# Minibinder variants against a Lon protease

The target was the ATP-dependent Lon protease of *Sinirhodobacter populi*.

Target sequence: MLPDHLRDLVAAHMPIIALAEAGPSASDLADAPQLDHWMAMREFTGRIVLFGDVTGHPLLHDTGIVTSQLFGIDAKTGWARTLSRWYRLGRQLTLDNGAFPCPRGFLPVTDPDVVAAALAAHADEIRRPAAEARDQ

Starting binder: SEEEIRLALFLGAPPPGQETEEDALDDADYDFGDVAEPGASSATNLMRYLERRYARLQRKRERYRRYFAQ

Computed backbone of the complex, before any changes:
């Protein structure tokens, strides 16, 4: 049986998953900050985050950032949804032969289609515990 | 169990009753220039942040291990 606080957290994550699956409106993207030279990284926890150079962020100056947890991405259209906000995606970071440093506990995920598939699998993992909680 | 710990870390929440100030960093966009030294490269600054994040997440994992041992 899933502990009570995990059931509450699972339920609290369902709206953001649904939002990311629906995708942004035009006004969502018009207001969103943009990430350039971005790349996804998988944490040892299973979460995925983006790093990149942000412009137009409502709380930060133009700088390099690591985002909150990623829930949706469409690199062809050029958007991402994190826990906190929508991002417009510009040019992805190109890894030359020297490759980006890969510190312990983090692994770059260079193919956006692999990122999207991982996020779909994450959504399925979250939905399963939510469905089990309702069976009580 | 280790699966419950993994799920808790994936969802990003601290154990009930053991919240710390650093837990808020898991839910926010972070300017990794905050760990910068003057003249340091972007890659160096990112590495320093990720090393701190790794350490923070390992501390959270240990807190959960204790929590679920109860």
């Amino acid at each position: 049986m899933l502990p009570d606080h995990l059931r509450d957290l699972v339920a609290a994550h369902m709206p953001i998953i649904a939002l990311a699956e629906a995708g942004p409106s035009a006004s969502d993207l018009a207001d969103a900050p943009q990430l350039d030279h971005w790349m996804a990284m998988r944490e040892f926890t299973g979460r995925i985050v983006l790093f990149g150079d942000v412009t137009g962020h409502p709380l930060l100056h133009d700088t390099g950032i690591v985002t909150s947890q990623l829930f949706g991405i469409d690199a062809k259209t050029g958007w991402a949804r994190t826990l906190s906000r929508w991002y417009r995606l510009g040019r992805q970071l190109t890894l030359d032969n020297g490759a980006f440093p890969c510190p312990r506990g983090f692994l770059p995920v260079t193919d956006p289609d692999v990122v999207a598939a991982a996020l779909a699998a994450h959504a399925d993992e979250i939905r399963r515990p939510a469905a089990e909680a309702r069976d009580q | 169990s280790e699966e419950e710990i993994r799920l808790a870390l994936f969802l990003g929440a601290p154990p009930p009753g053991q919240e710390t100030e650093e837990d808020a960093l898991d839910d926010a966009d972070y300017d990794f220039g905050d760990v910068a030294e003057p003249g340091a490269s972007s890659a160096t600054n990112l590495m320093r942040y990720l090393e701190r994040r790794y350490a923070r997440l390992q501390r959270k994992r240990e807190r959960y291990r204790r929590y679920f041992a109860q």

Binding was never measured; all structures and outcomes here are computational predictions.

## Y30F

With Y30F introduced into the binder, predicted binding stayed about the same. Loop residue Tyr30 made a backbone-to-backbone hydrogen bond with target Val66, which needed no side-chain hydroxyl, and Phe30 kept it. Binder Asp26 lost its backbone bond to target Arg47 at no apparent cost. The starting design remained the baseline.

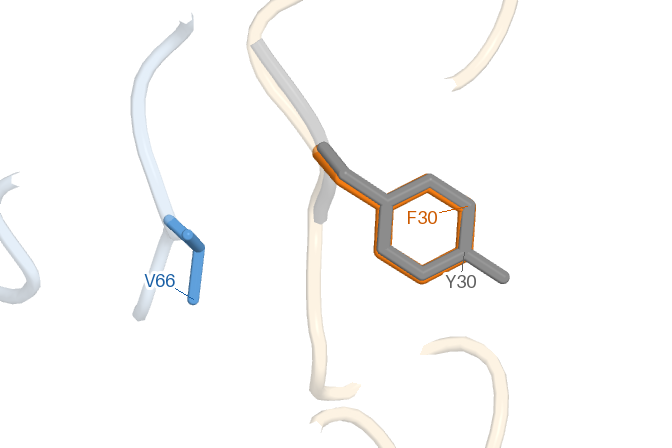
Y30F beside target Val66, with the old side chain gray, the new one orange and the target's residues blue. Dashes in these pictures mark polar contacts in a single prediction; some don't hold up in repeat predictions, and the text doesn't count them.

## L7F

Compared with the baseline, the L7F mutant was predicted to bind tighter. In helix 1, Leu7 had rested against target Leu2 alone, whereas Phe7 also reached Val10, Glu125 and Pro129. The larger ring probably filled this mostly nonpolar patch better. Nearby, binder Ala8 met target Leu6, while binder Leu11 lost a backbone hydrogen bond to target His13 and binder Ala13 left target Leu9. L7F was carried forward.

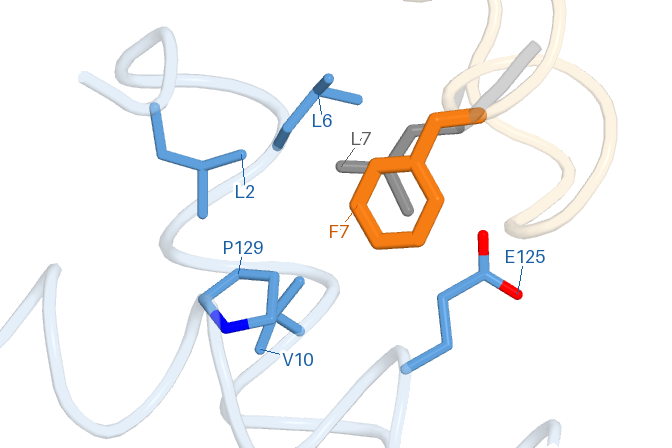
L7F among target Leu2, Leu6, Val10, Glu125 and Pro129.

## Y30F on the L7F background

On the new baseline, Y30F was again neutral for predicted binding. The backbone bond to target Val66 persisted and no other contact changed. Tyr30 was retained.

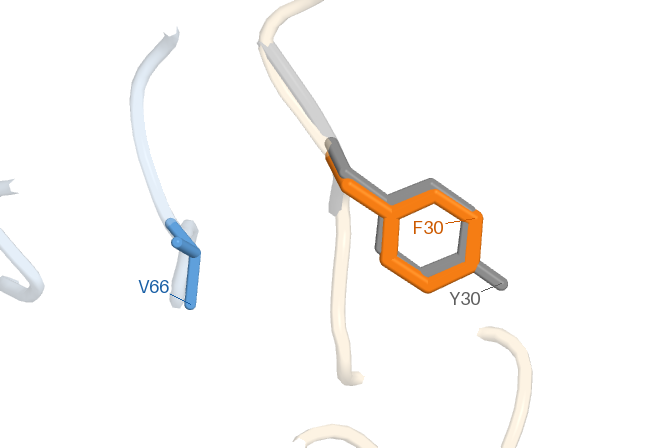
Y30F next to target Val66.

## A28S

According to the prediction, the A28S mutant bound much like the baseline. Alanine and serine at this loop position both only grazed target Val66, Thr67 and Ser68, so the added hydroxyl found no steady partner there. Binder Arg6 gained a hydrogen bond to the backbone of target Thr45 without evident benefit, and the edit was dropped.

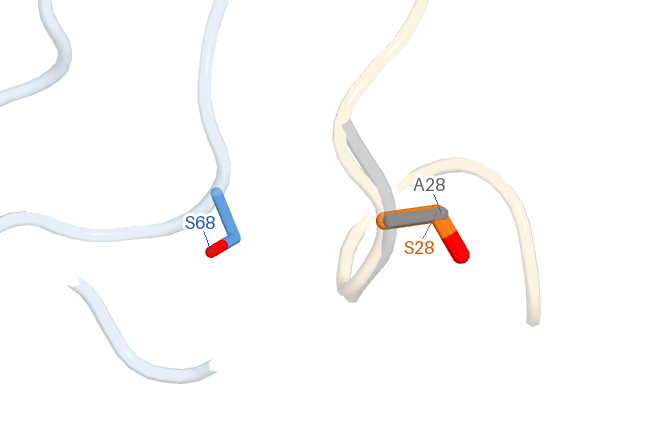
A28S near target Ser68.

## R61I

For R61I, predicted affinity was similar to the baseline's. In helix 3, Ile61 settled against target Phe44, which arginine had only brushed. However, binder Phe32 lost contact with target Val66, and binder Tyr64 lost its hydrogen bond to target His5. The gain and losses may have offset one another. Arg61 stayed.

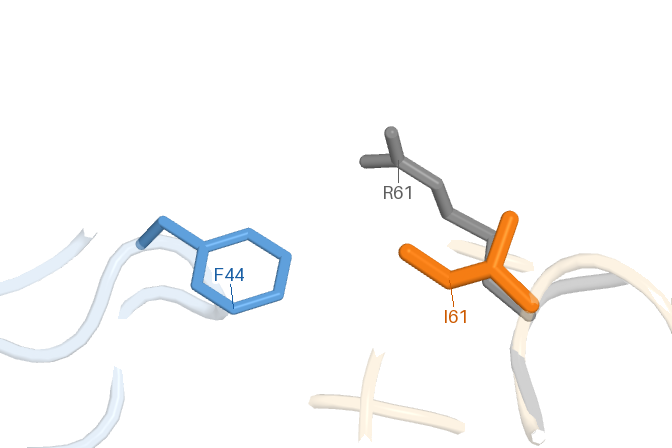
R61I beside target Phe44.

## L46D

When L46D was modeled, it appeared to impair binding. Leu46, in helix 3, had nestled against target Met41, Phe51 and Phe100, while aspartate kept only a glancing contact with Phe51. A short, charged side chain probably suited this hydrophobic patch poorly, since burying a carboxylate strips away its water. Binder Arg61 gained contact with target Phe44, but the edit was rejected.

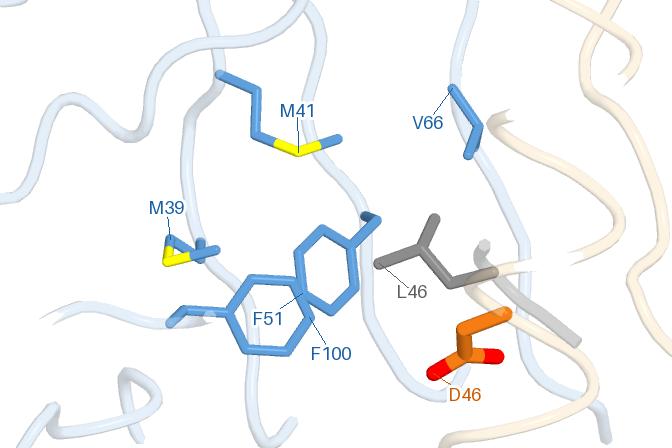
L46D with target Met39, Met41, Phe51, Val66 and Phe100.

## R6K+L11K

With R6K+L11K introduced into helix 1, predicted binding weakened greatly. Arg6 had formed a salt bridge with target Glu125; Lys6, despite its equal charge, held no lasting contact. Lys11 still lay against target Leu9, His13 and Ile126, but lacked leucine's contact with target Leu6 and backbone bond to Arg47. Binder Phe7, Ala8 and Phe10 also lost contacts, although Phe7 picked up target Leu6.

The broken salt bridge, a charge among nonpolar residues, or both could have been responsible. Neither edit was tested alone, and neither was kept.

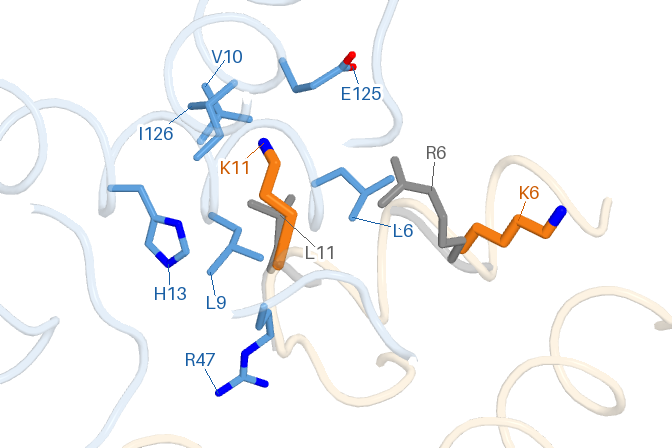
R6K+L11K with target Leu6, Leu9, His13, Arg47, Glu125 and Ile126.

## Y54A

Set against the baseline, Y54A was predicted to bind about equally well. Tyr54, in helix 3, had covered target Phe44, Arg104 and Gly105, whereas alanine hardly reached the surface. Binder Phe32 and Leu46 also lost contact with target Val66 and Phe100, respectively. The contacts did not explain why these losses were tolerated. The baseline was unchanged.

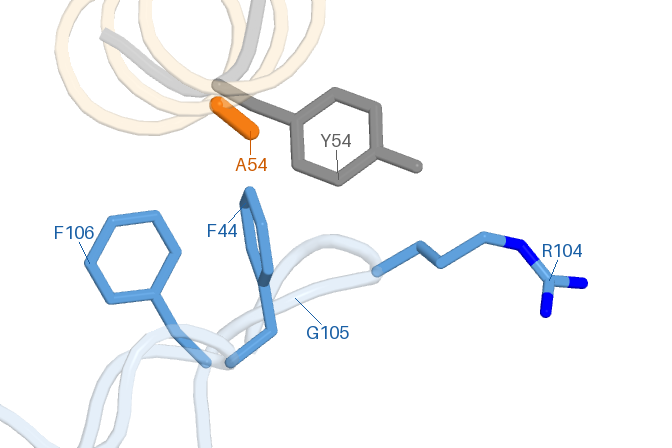
Y54A with target Phe44, Arg104, Gly105 and Phe106.

## D27N+G33N

The D27N+G33N change helped predicted binding by a large margin. In helix 2, Asn27 replaced aspartate's salt bridge to target Arg47 with a hydrogen bond and stayed against target Leu83. In the following loop, Asn33 hydrogen-bonded to target Thr63, where glycine had made no stable contact. Binder Phe10 lost its backbone bond to target Arg47, and binder Asp31 and Phe32 drew away from target Leu60 and Val66, respectively.

The added bond, a less flexible loop or reduced charge in this acidic binder segment might have helped, but the edits' contributions could not be separated. Both joined L7F in the baseline.

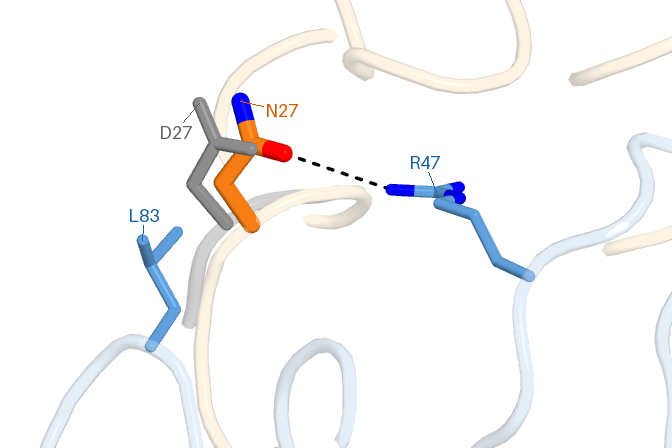
D27N beside target Arg47 and Leu83.

## P14S

According to the prediction, P14S bound the target better than the baseline. Proline and serine in this loop both merely skimmed target His5, so the benefit was probably indirect. Binder Leu11 gained packing against target Leu6, as did binder Tyr64 and Tyr67 against target His5. Removing proline's backbone constraint may have let these residues settle. P14S was carried forward.

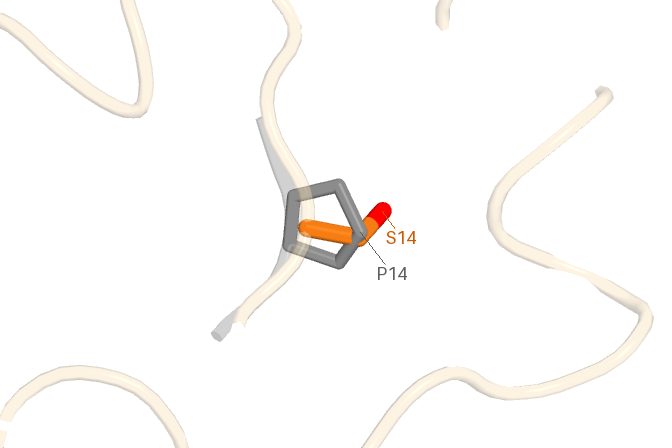
P14S, with no target residue close enough to be drawn.

## Y30Q

For Y30Q, computed affinity was similar to the baseline's. Glutamine kept the backbone pairing with target Val66, just as phenylalanine had. This suggested that position 30 contributed through its main chain and needed no aromatic ring. The edit was not adopted.

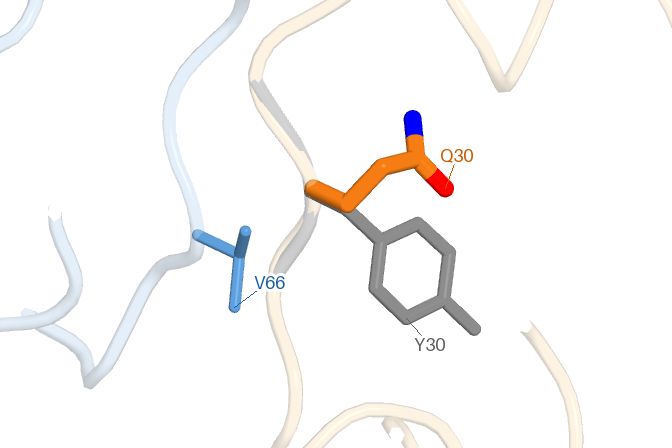
Y30Q next to target Val66.

## L11F+L57V

Modeling L11F+L57V indicated severely impaired binding. Phe11 retained target Leu9, Val10, His13 and Ile126 but lost Leu6 and the backbone bond to His13. In helix 3, the shorter Val57 kept target Phe44 and lost Glu43. Binder Phe7, Ala8 and Asp26 also shed contacts, while binder Glu4 and Phe10 gained some.

The rearrangement around helix 1 suggested crowding by the new ring, although a cost from L57V could not be excluded. Both edits were discarded.

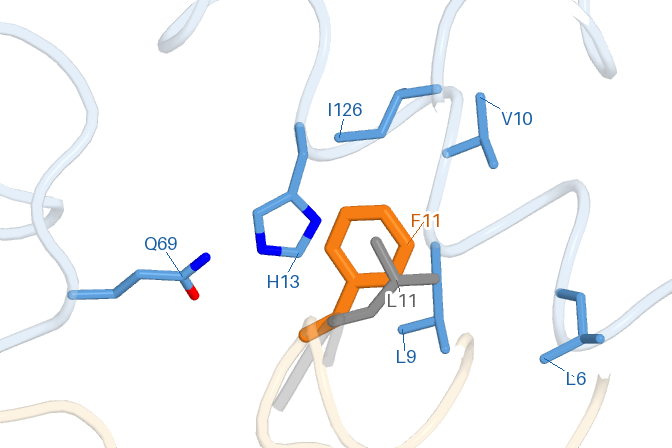
L11F among target Leu6, Leu9, Val10, His13, Gln69 and Ile126.

## Q58E

With Q58E introduced into helix 3, binding was expected to stay about the same. Glutamate leaned on target Phe44 as glutamine had, so their shared shape seemed to matter more than charge. Gln58 was retained.

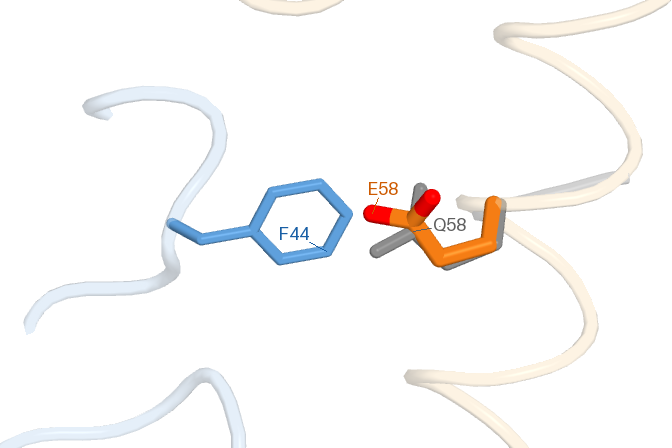
Q58E beside target Phe44.

## Y54N

The Y54N mutant and the baseline were predicted to bind about the same. Asn54 stayed against target Phe44 and traded tyrosine's packing on target Arg104 and Gly105 for a hydrogen bond to the Arg104 backbone. Binder Arg61 reached target Phe44, while binder Leu57 left target Glu43. As with Y54A, the ring appeared dispensable. The baseline kept Tyr54.

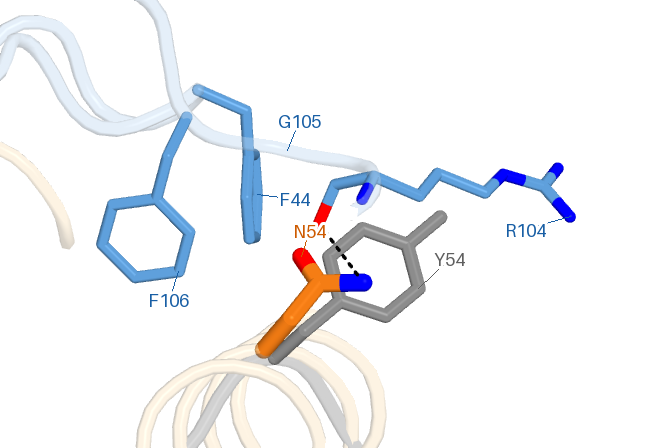
Y54N with target Phe44, Arg104, Gly105 and Phe106.

## F32Y+N33E

The F32Y+N33E change was neutral for modeled binding. Tyr32 preserved the loop's backbone bond to target Gly64 and its packing against Gly64 and Ile65. Glu33 lost asparagine's hydrogen bond to target Thr63. That bond was perhaps not essential, though Tyr32 could have compensated for its loss. Neither edit was kept.

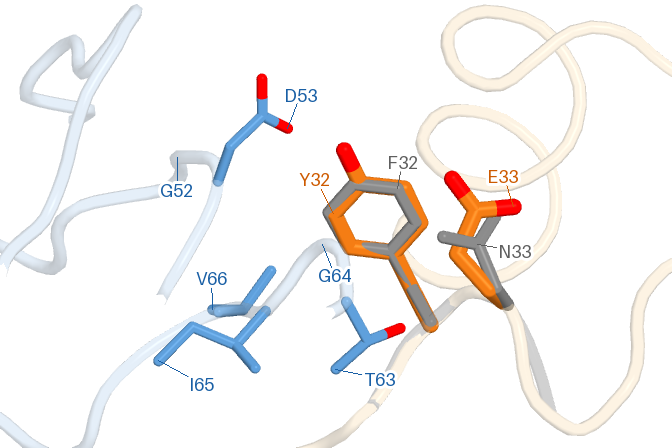
F32Y+N33E with target Gly52, Asp53, Thr63, Gly64, Ile65 and Val66.

## P16T

According to the prediction, P16T bound far worse than the baseline. Loop residue Pro16 had rested on target His5, while threonine made no steady contact. Binder Tyr64 lost both its packing and its hydrogen bond with His5, and binder Leu11 left target Leu6. A new backbone bond from binder Ser14 to His5 apparently did not make up for this wider disturbance. Pro16 stayed.

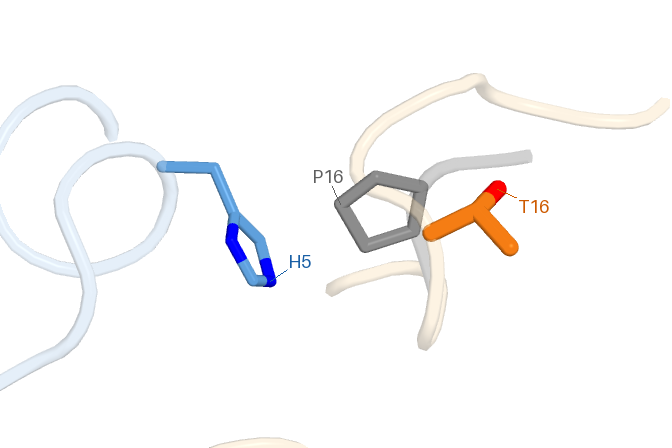
P16T near target His5.

## P16N

For P16N, predicted affinity was similar to the baseline's. Asparagine only brushed target His5, and binder Ser14 again bonded to that histidine. Binder Tyr64 lost its packing there, and binder Asp26 lost its backbone bond to target Arg47.

Unlike threonine, asparagine spared the Tyr64 hydrogen bond and binder Leu11's contact with target Leu6. The P16T penalty may therefore have reflected those secondary losses more than the removal of proline. The edit was not adopted.

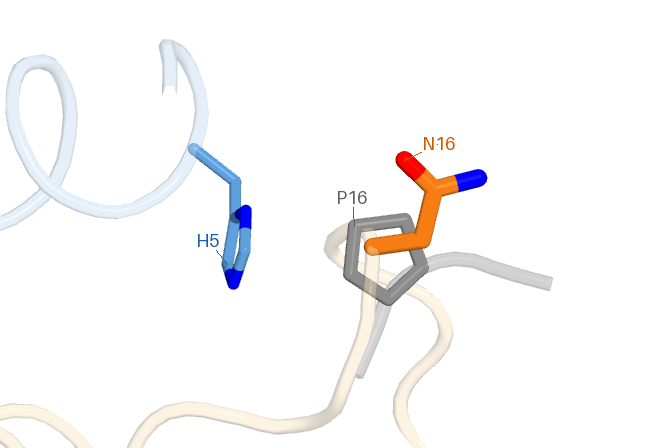
P16N near target His5.

## L7F+P14S+D27N+G33N

The best design overall combined these edits and was predicted to bind far better than the start, with a confidently modeled interface.

Final binder: SEEEIRFALFLGASPPGQETEEDALDNADYDFNDVAEPGASSATNLMRYLERRYARLQRKRERYRRYFAQ

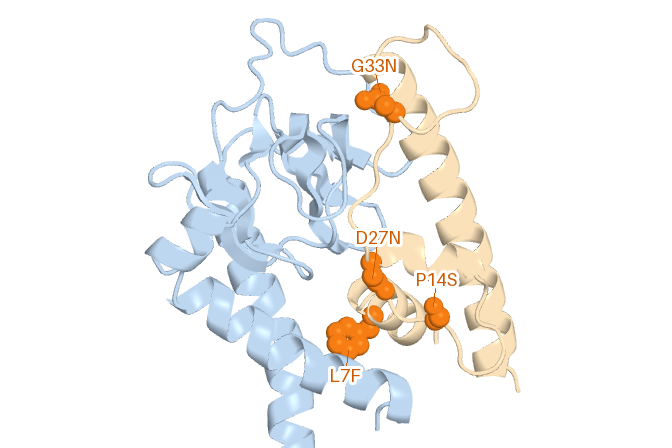
The final complex, with the target pale blue, the binder pale orange and the side chains of L7F+P14S+D27N+G33N as orange spheres.

## What the target wants from a binder

In helix 1, the predictions favored a hydrophobic face of Phe7, Phe10 and Leu11 against the target surface around Leu6, Val10 and Ile126, with binder Arg6 pairing with target Glu125. Phenylalanine outperformed leucine at position 7. Lysine and phenylalanine at position 11 looked best avoided, though each was tested only alongside another edit. In the next loop, serine was preferred to proline at 14, and position 16 accepted proline or asparagine but not threonine.

In the binder's middle segment, the favored arrangement had Asp29 bonding to target His57, Ser68, Arg85 and Tyr87, and the backbones of positions 30 and 32 pairing with target Val66 and Gly64. Asparagines at 27 and 33 were favored as a pair.

In helix 3, the predictions favored nonpolar Leu46 against target Phe51 and disfavored aspartate there. Binder Met47 and Leu50 extended the hydrophobic contact and Arg53 paired with target Glu43, although these were never varied. Binder positions 28, 30, 54, 58 and 61 tolerated the substitutions tried, with no clear predicted gain.